Designing a minibinder for a SnoaL-like protein

How does a binder grip a surface where greasy side chains lie among charged ones? Covering the first releases water favorably, while covering the second can cost them their hydration. A mostly helical site on a SnoaL-like domain-containing protein from Gammaproteobacteria poses this problem to a 63-residue minibinder. All structures and binding effects described here come from computation rather than measurement.

Target sequence: MDKVEIVKTLWSKFSSGDYEGSRPLFSEKLEIVWPTSREYYESVEEFIAVNEIFGKDWTFEIRHVENTGSEGVISIVYVTSPSWPNSFYATSVFTFSLHQIVRMETYWAFEDGQPEWRQGLSKVY

Starting binder: NEEIEMAARWLRRQLRRIERELREVDPGDEKRRKQLELMLRILYRFMRRFARRNGMTLEEVVG

Here is the predicted structure of the unmutated complex.
């Protein structure tokens, strides 16, 4: 399976709440890094557990998935849940080895309102 | 504050769900039981950090 399809499969399983089903996509020597909040997870077990804590009502809508080289993929997904009022964008940089994800670096961006100091200067959609 | 209270309610809902799942897990499903126990440890770590950050006791967060 090519690496772009692996990443699409990951987000499809996440959107269906099947976090355990994503396990084969990851290497046992996995690094999950969230630079925005300066958090990390060192195993697929921890990463699956954290997503199971967040629950299964999250949707991960793919906006972009692209190769960044022979062993890299970048994705951008829009993340929502009916149980949480805010939405998120997640930009993830994946590093592969032996057709498995060895590093997933996710930059979370909270969907927020136009800052007050820019009201009247930029258009809002 | 309303955002803090919403977050605390959300954390409590996750805690109640995970505790219920742990009570209901099939006795032979050791893998799922261990996963739920890990989830519970991580969630308590989150709740302790949340309590400290917001000037609450853990008891106030847990409810």
């Amino acid at each position: 399976m090519d690496k772009v399809e692996i990443v699409k499969t990951l987000w499809s399983k996440f959107s269906s709440g099947d976090y355990e089903g994503s396990r084969p996509l990851f290497s046992e020597k996995l690094e999950i890094v969230w630079p925005t909040s300066r958090e990390y997870y060192e195993s697929v077990e921890e990463f699956i557990a954290v997503n199971e804590i967040f629950g299964k009502d999250w949707t991960f809508e793919i906006r972009h998935v692209e190769n960044t080289g022979s062993e890299g993929v970048i994705s951008i997904v829009y993340v929502t849940s009916p149980s949480w009022p805010n939405s998120f964008y997640a930009t993830s940089v994946f590093t592969f080895s032996l057709h498995q994800i060895v590093r997933m670096e996710t930059y979370w961006a909270f969907e927020d309102g136009q800052p007050e100091w820019r009201q009247g200067l930029s258009k809002v959609y | 504050n309303e955002e803090i209270e919403m977050a605390a309610r959300w954390l409590r809902r996750q805690l109640r769900r995970i505790e219920r799942e742990l009570r209901e897990v099939d006795p032979g499903d050791e893998k799922r039981r261990k996963q739920l126990e890990l989830m519970l440890r991580i969630l308590y770590r989150f709740m302790r950090r949340f309590a400290r950050r917001n000037g609450m006791t853990l008891e106030e967060v847990v409810g």

The binder meets the site with two helices. Each step mutates the running best, initially the starting binder. Target residues are always labelled as such, and all others belong to the binder.

Problem 1. Arg13 in the first helix grazes target Ser83, and Gln35 in the second grazes target Glu20, Ile48 and Glu52. What follows from Arg13 to Phe with Gln35 to Glu?

Solution. Predicted affinity is lower, and the binder cannot be placed reliably. Removing a positive charge and adding a negative one probably suits this acidic site poorly, though neither mutation is tested alone.

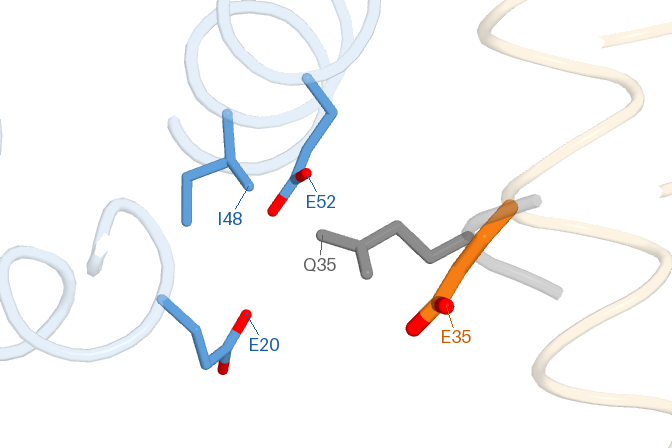
Gln35 to Glu, with the old side chain gray, the new one orange, and target Glu20, Ile48 and Glu52 blue. Dashes in these pictures mark polar contacts in a single prediction; the text counts only contacts that most of the models share.

Problem 2. Phe46 in the second helix rests against target Val50, while Arg13 only brushes target Ser83. How does the binder fare with Arg13 to Leu and Phe46 to Leu?

Solution. The pair gives lower predicted affinity. Leu13 finds no lasting partner, and Leu46 leaves target Val50, just reaching target Glu39. Leucine may be too small to replace the ring.

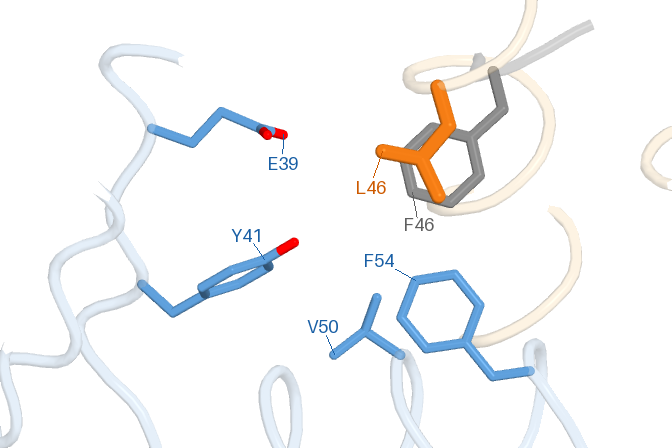
Phe46 to Leu, beside target Glu39, Tyr41, Val50 and Phe54.

Problem 3. Trp10 in the first helix lies against target Phe54 and Trp84, and Ile42 in the second against target Ile53. What do Trp10 to Glu and Ile42 to Arg do?

Solution. Predicted affinity is far lower, with no dependable bound structure. Both mutations put charges against nonpolar groups, which probably cannot repay the cost of shedding water.

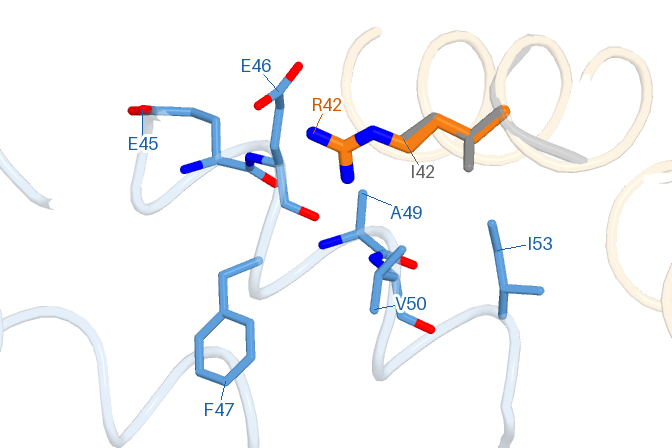
Ile42 to Arg, overlaid on the earlier design's pose near target Ala49, Val50 and Ile53.

Problem 4. What if Trp10 stays, and the only mutation is Ile42 to Arg, at the contact with target Ile53?

Solution. Again predicted affinity is far lower, and the binder's placement is uncertain. This mutation is thus enough for a large loss. Despite the target glutamates nearby, position 42 seems to need a nonpolar side chain that fits closely.

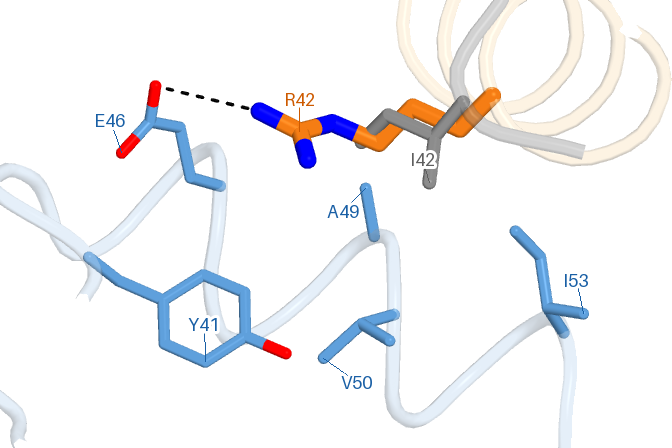
Ile42 to Arg, among target Glu46, Ala49, Val50 and Ile53.

Problem 5. Met39 in the second helix spans target Ala49, Glu52 and Ile53, while Trp10 meets target Phe54 and Trp84. What is the effect of Trp10 to Ile with Met39 to Leu?

Solution. The result is much lower predicted affinity, and no clear binding arrangement emerges. Both replacements are hydrophobic, so shape probably matters: isoleucine lacks tryptophan's broad face, and leucine lacks methionine's flexible reach. Either could be responsible.

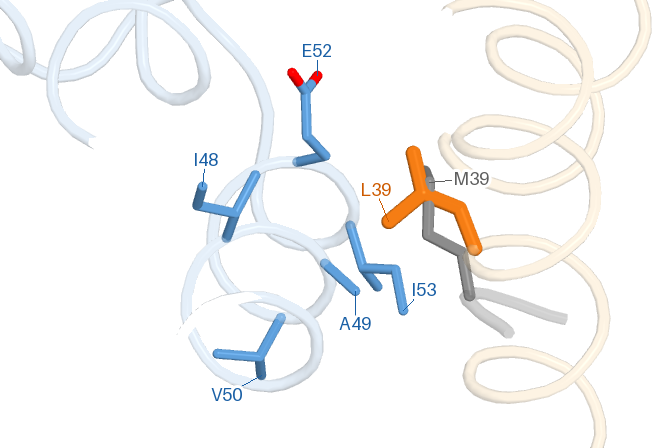
Met39 to Leu, facing target Ala49, Glu52 and Ile53.

Problem 6. Arg17 in the first helix hydrogen bonds to the backbone of target Glu52 and Ile53, and Phe46 contacts target Val50. How do Arg17 to Trp and Phe46 to Tyr compare?

Solution. They lower predicted affinity. Trp17 only skims the residues that arginine bonded to, and Tyr46 trades target Val50 for a faint contact with target Glu39. Tyrosine's hydroxyl may be awkward on a nonpolar patch, and the lost hydrogen bonds may also contribute.

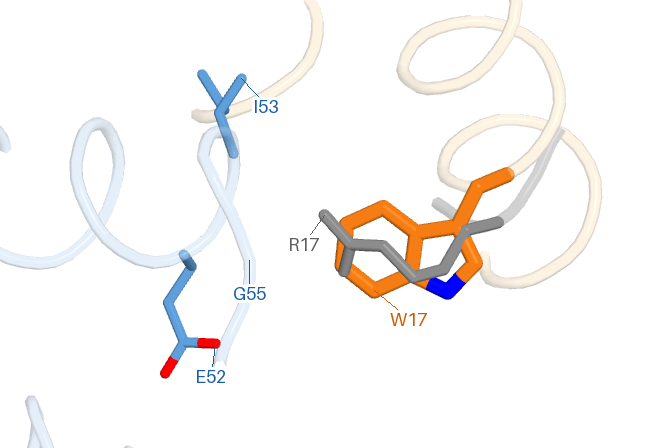
Arg17 to Trp, near target Glu52, Ile53 and Gly55.

Problem 7. Leu43 in the second helix leans on target Ile53. What happens with Leu43 to Asn?

Solution. Predicted affinity is about the same, and the running best keeps its leucine. Asn43 still meets target Ile53, and Gln14 now settles against that residue too. Tolerance of a polar amide suggests that position 43 contributes little hydrophobic burial.

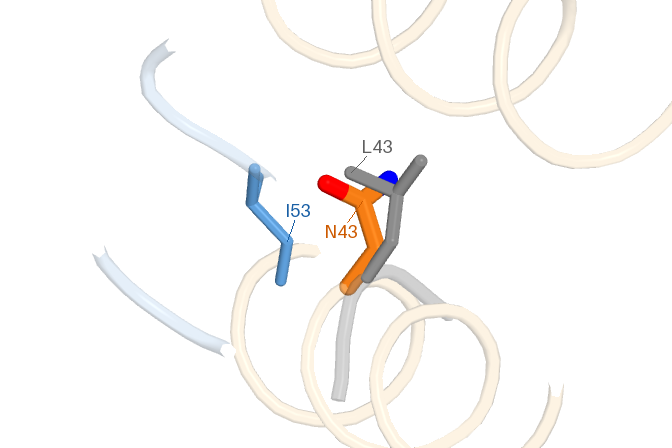
Leu43 to Asn, next to target Ile53.

Problem 8. Met6 in the first helix touches target Pro85, and Leu38 in the second covers target Glu45 and Ala49. Where do Met6 to Gln and Leu38 to His lead?

Solution. They lead to far lower predicted affinity and no trustworthy model of the complex. Both make a packing side chain more polar, which plausibly makes burial less rewarding, but their effects cannot be separated.

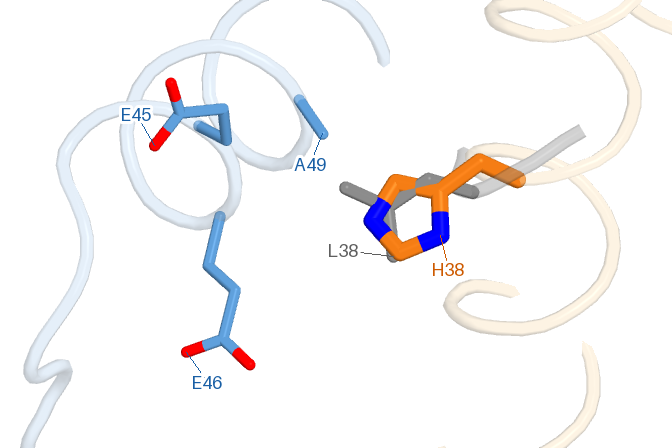
Leu38 to His, with target Glu45, Glu46 and Ala49.

Problem 9. Lys31 in the second helix forms a salt bridge with target Glu20, and Gln35 lightly touches target Glu20, Ile48 and Glu52. What comes of Lys31 to Asp with Gln35 to Tyr?

Solution. Predicted affinity is much lower, and the binding geometry is unresolved. Aspartate probably turns an attraction into a repulsion, and the rigid tyrosine ring may also fit badly.

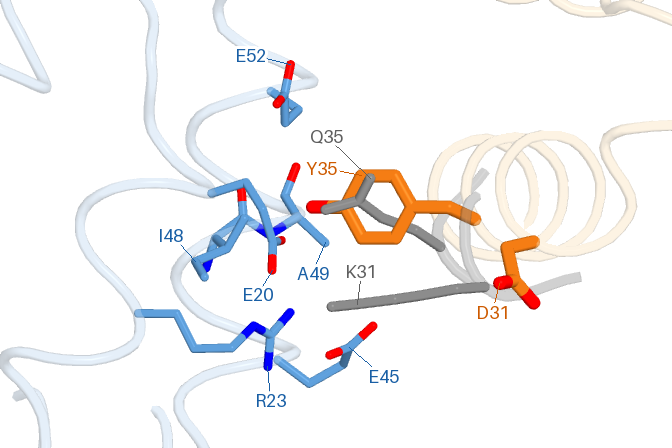
Gln35 to Tyr and Lys31 to Asp, near target Glu20, Arg23, Ile48 and Glu52.

Problem 10. Ile18 in the first helix sits against target Ile53. What does Ile18 to Trp do?

Solution. It lowers predicted affinity. Trp18 keeps the contact and hydrogen bonds to the backbone of target Ile53, while Phe46 reaches target Phe54. However, Arg17 loses its backbone hydrogen bonds to target Glu52 and Ile53. The bulky ring may disturb its neighbors more than its new contacts repay.

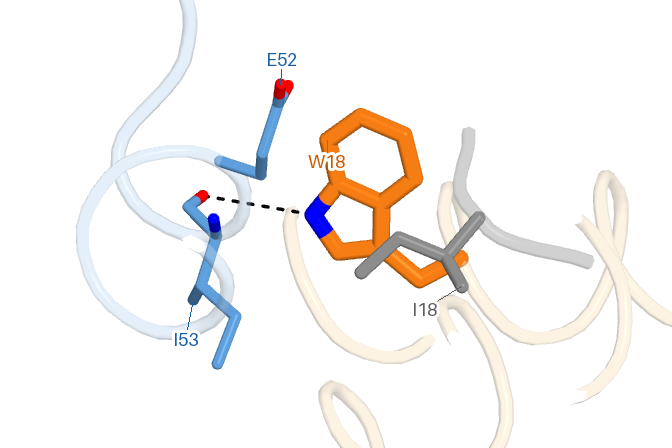
Ile18 to Trp, beside target Glu52 and Ile53.

Problem 11. Arg17 bonds to the backbone of target Glu52 and Ile53, and Met39 lies across both and target Ala49. What results from Arg17 to Glu with Met39 to Phe?

Solution. Predicted affinity comes out far lower, without a credible pose. Glutamate cannot donate arginine's hydrogen bonds and may be repelled by target Glu52, while phenylalanine may be too stiff for methionine's place. The starting binder remains the running best.

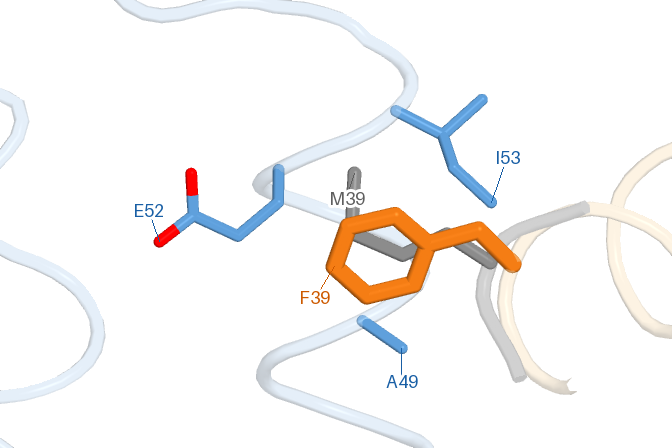
Met39 to Phe, opposite target Ala49, Glu52 and Ile53.

Problem 12. Gln14 in the first helix makes glancing contact with target Ile53 and Phe54. How does Gln14 to Lys fare?

Solution. Predicted affinity is higher, and Lys14 joins the running best. It lies against both target residues and hydrogen bonds to the backbone of target Phe54. Phe46 also gains contact with target Phe54, and Arg49 with target Glu39. Lysine probably suits this spot because its carbon chain covers nonpolar surface while its amine reaches a carbonyl at the end of the target helix.

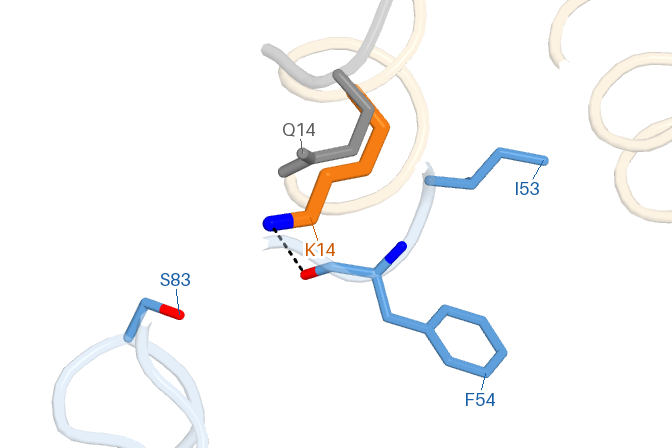
Gln14 to Lys, with target Ile53, Phe54 and Ser83.

Problem 13. In the second helix, Arg32 just reaches target Glu52, and Arg45 brushes target Tyr41. What follows from Arg32 to Gly with Arg45 to Asp?

Solution. This step gives far lower predicted affinity. Neither new residue holds a contact, Phe46 leaves target Val50 and Phe54, and Arg49 no longer packs against target Glu39. The arginines may attract the acidic site from a distance, and glycine and aspartate may also destabilize the helix.

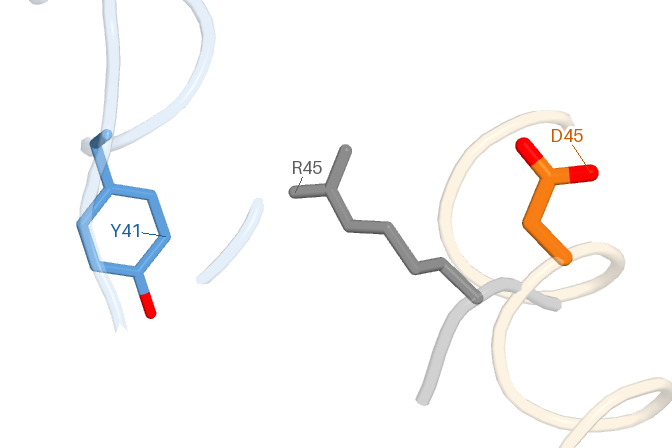
Arg45 to Asp, near target Tyr41.

Problem 14. Phe46 now touches target Val50 and Phe54, while Met56, in a loop, has no regular target partner. What is the effect of Phe46 to Trp with Met56 to Leu?

Solution. The pair has higher predicted affinity, and both mutations are carried forward. Trp46 covers target Ile53 as well as target Val50 and Phe54. Lys31 regains its salt bridge with target Glu20 and Arg45 forms one with target Glu46, while Leu43 eases off target Ile53 and Arg49 leaves target Glu39. The larger ring is a plausible cause, although the loop mutation may contribute.

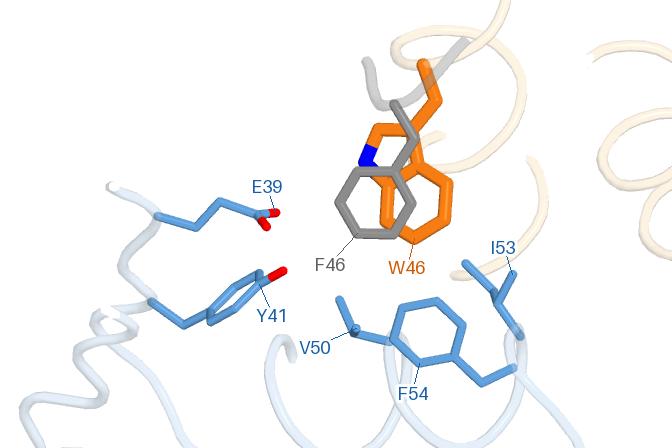
Phe46 to Trp, against target Val50, Ile53 and Phe54.

Problem 15. Arg17 still bonds to the backbone of target Glu52 and Ile53, and Gln35 still grazes target Glu20, Ile48 and Glu52. What do Arg17 to Met and Gln35 to Met do?

Solution. Predicted affinity is higher, so both enter the running best. Met17 only skims target Glu52, but Met35 nestles against target Glu45, Ile48 and Ala49. Lys14 adds a backbone hydrogen bond to target Ile53 while giving up its packing against target Phe54. These gains may outweigh the loss of arginine's bonds, though neither mutation is isolated.

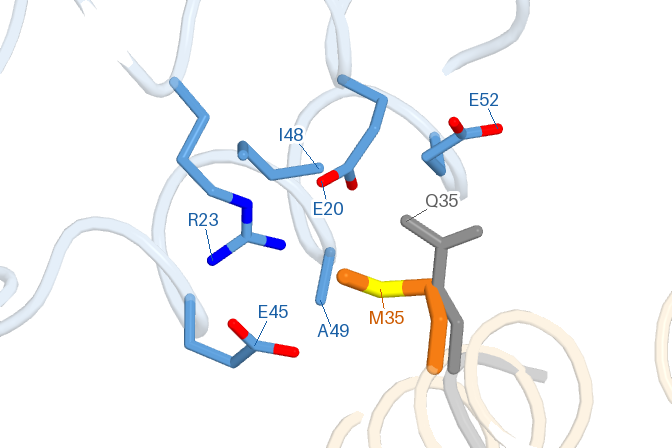
Gln35 to Met, among target Glu45, Ile48, Ala49 and Glu52.

Problem 16. Lys14 rests on target Ile53 and bonds to the backbone there and at target Phe54, while Leu43 hardly reaches target Ile53. What happens with Lys14 to Leu and Leu43 to Phe?

Solution. Much lower predicted affinity follows, and the binder has no well-defined position. Leucine's side chain cannot donate hydrogen bonds, which probably matters here, and Phe43 may crowd the interface.

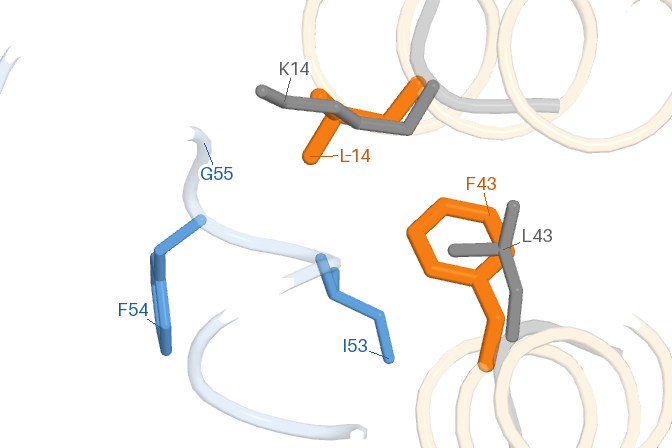
Lys14 to Leu and Leu43 to Phe, around target Ile53, Phe54 and Gly55.

Problem 17. Ile18 now only brushes target Ile53, whereas Ile42 presses against it. How does the binder respond to Ile18 to Thr with Ile42 to Asp?

Solution. Its predicted affinity is far lower, and its contacts cannot be assigned reliably. Together with the earlier arginine, aspartate suggests that position 42 tolerates neither charge, though Thr18 may add to the loss.

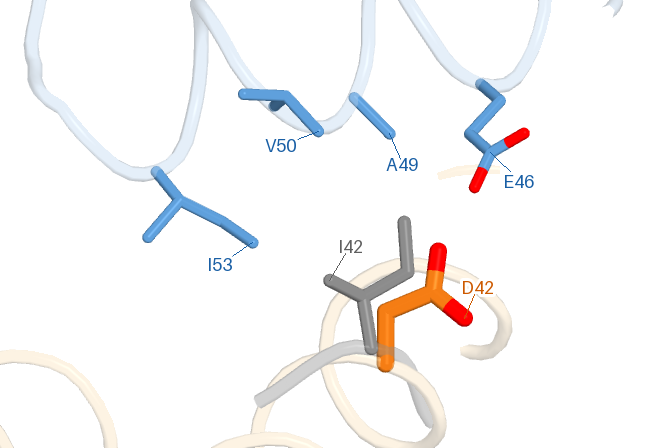
Ile42 to Asp, overlaid on the earlier design's pose near target Glu46, Ala49, Val50 and Ile53.

Problem 18. Leu38 contacts target Glu45 and Ala49, and Ile42 contacts target Ile53. What comes of Leu38 to Met with Ile42 to Val?

Solution. Predicted affinity is lower than for the running best. Val42 still meets target Ile53, joined by Leu43, and Met38 keeps target Ala49, but both Met38 and Met35 lack contact with target Glu45. Even similar side chains seem to loosen the fit.

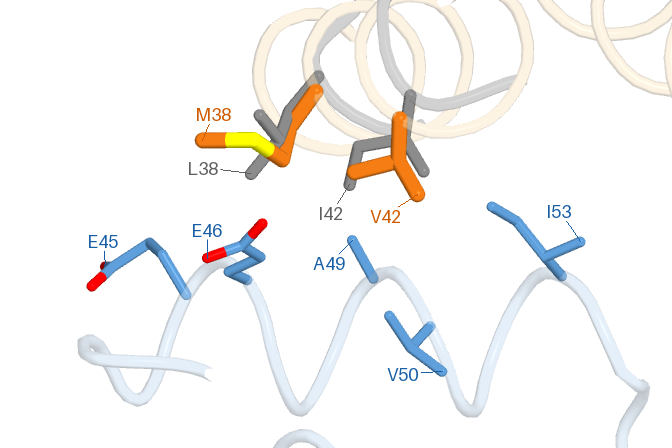
Ile42 to Val and Leu38 to Met, facing target Glu45, Ala49 and Ile53.

Problem 19. Leu38 covers target Glu45 and Ala49, and Met39 covers target Ala49, Glu52 and Ile53. What results from Leu38 to Ser with Met39 to Phe?

Solution. Predicted affinity is far lower, with no convincing bound pose. Serine probably leaves a gap where leucine sat, and phenylalanine may clash with the target helix.

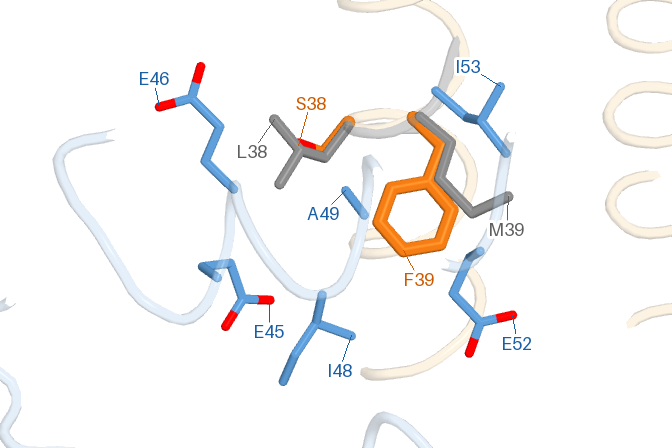
Met39 to Phe and Leu38 to Ser, overlaid on the earlier design's pose beside target Glu45, Ala49, Glu52 and Ile53.

The overall best is the design from step 15, carrying Gln14 to Lys, Arg17 to Met, Gln35 to Met, Phe46 to Trp and Met56 to Leu. Its predicted affinity is far higher than the starting binder's, and its interface is modelled with confidence.

Final binder: NEEIEMAARWLRRKLRMIERELREVDPGDEKRRKMLELMLRILYRWMRRFARRNGLTLEEVVG

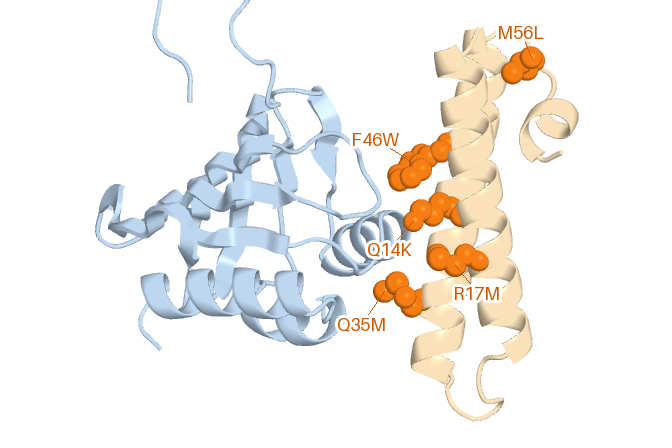
The final complex, with the target pale blue, the binder pale orange, and side chains that differ from the start as orange spheres.

The predictions favor a nonpolar stripe along the target helix from Glu45 to Phe54: flexible methionines at binder positions 35 and 39, branched Leu38 and Ile42, and a broad ring in Trp46. From the first helix, Trp10 supplies an aromatic face for target Phe54 and Trp84, and Lys14 donates hydrogen bonds to the target backbone. At the rim they favor positive charge, with Lys31, Arg32 and Arg45 pairing with target Glu20, Glu52 and Glu46 respectively, even though target Arg23 and Lys56 lie close by.

They argue most directly against arginine at 42 and tryptophan at 18. Less certainly, because the mutations come in pairs, they disfavor new acidic residues facing the site, polar side chains at 38, and changes of shape at 10 and 39.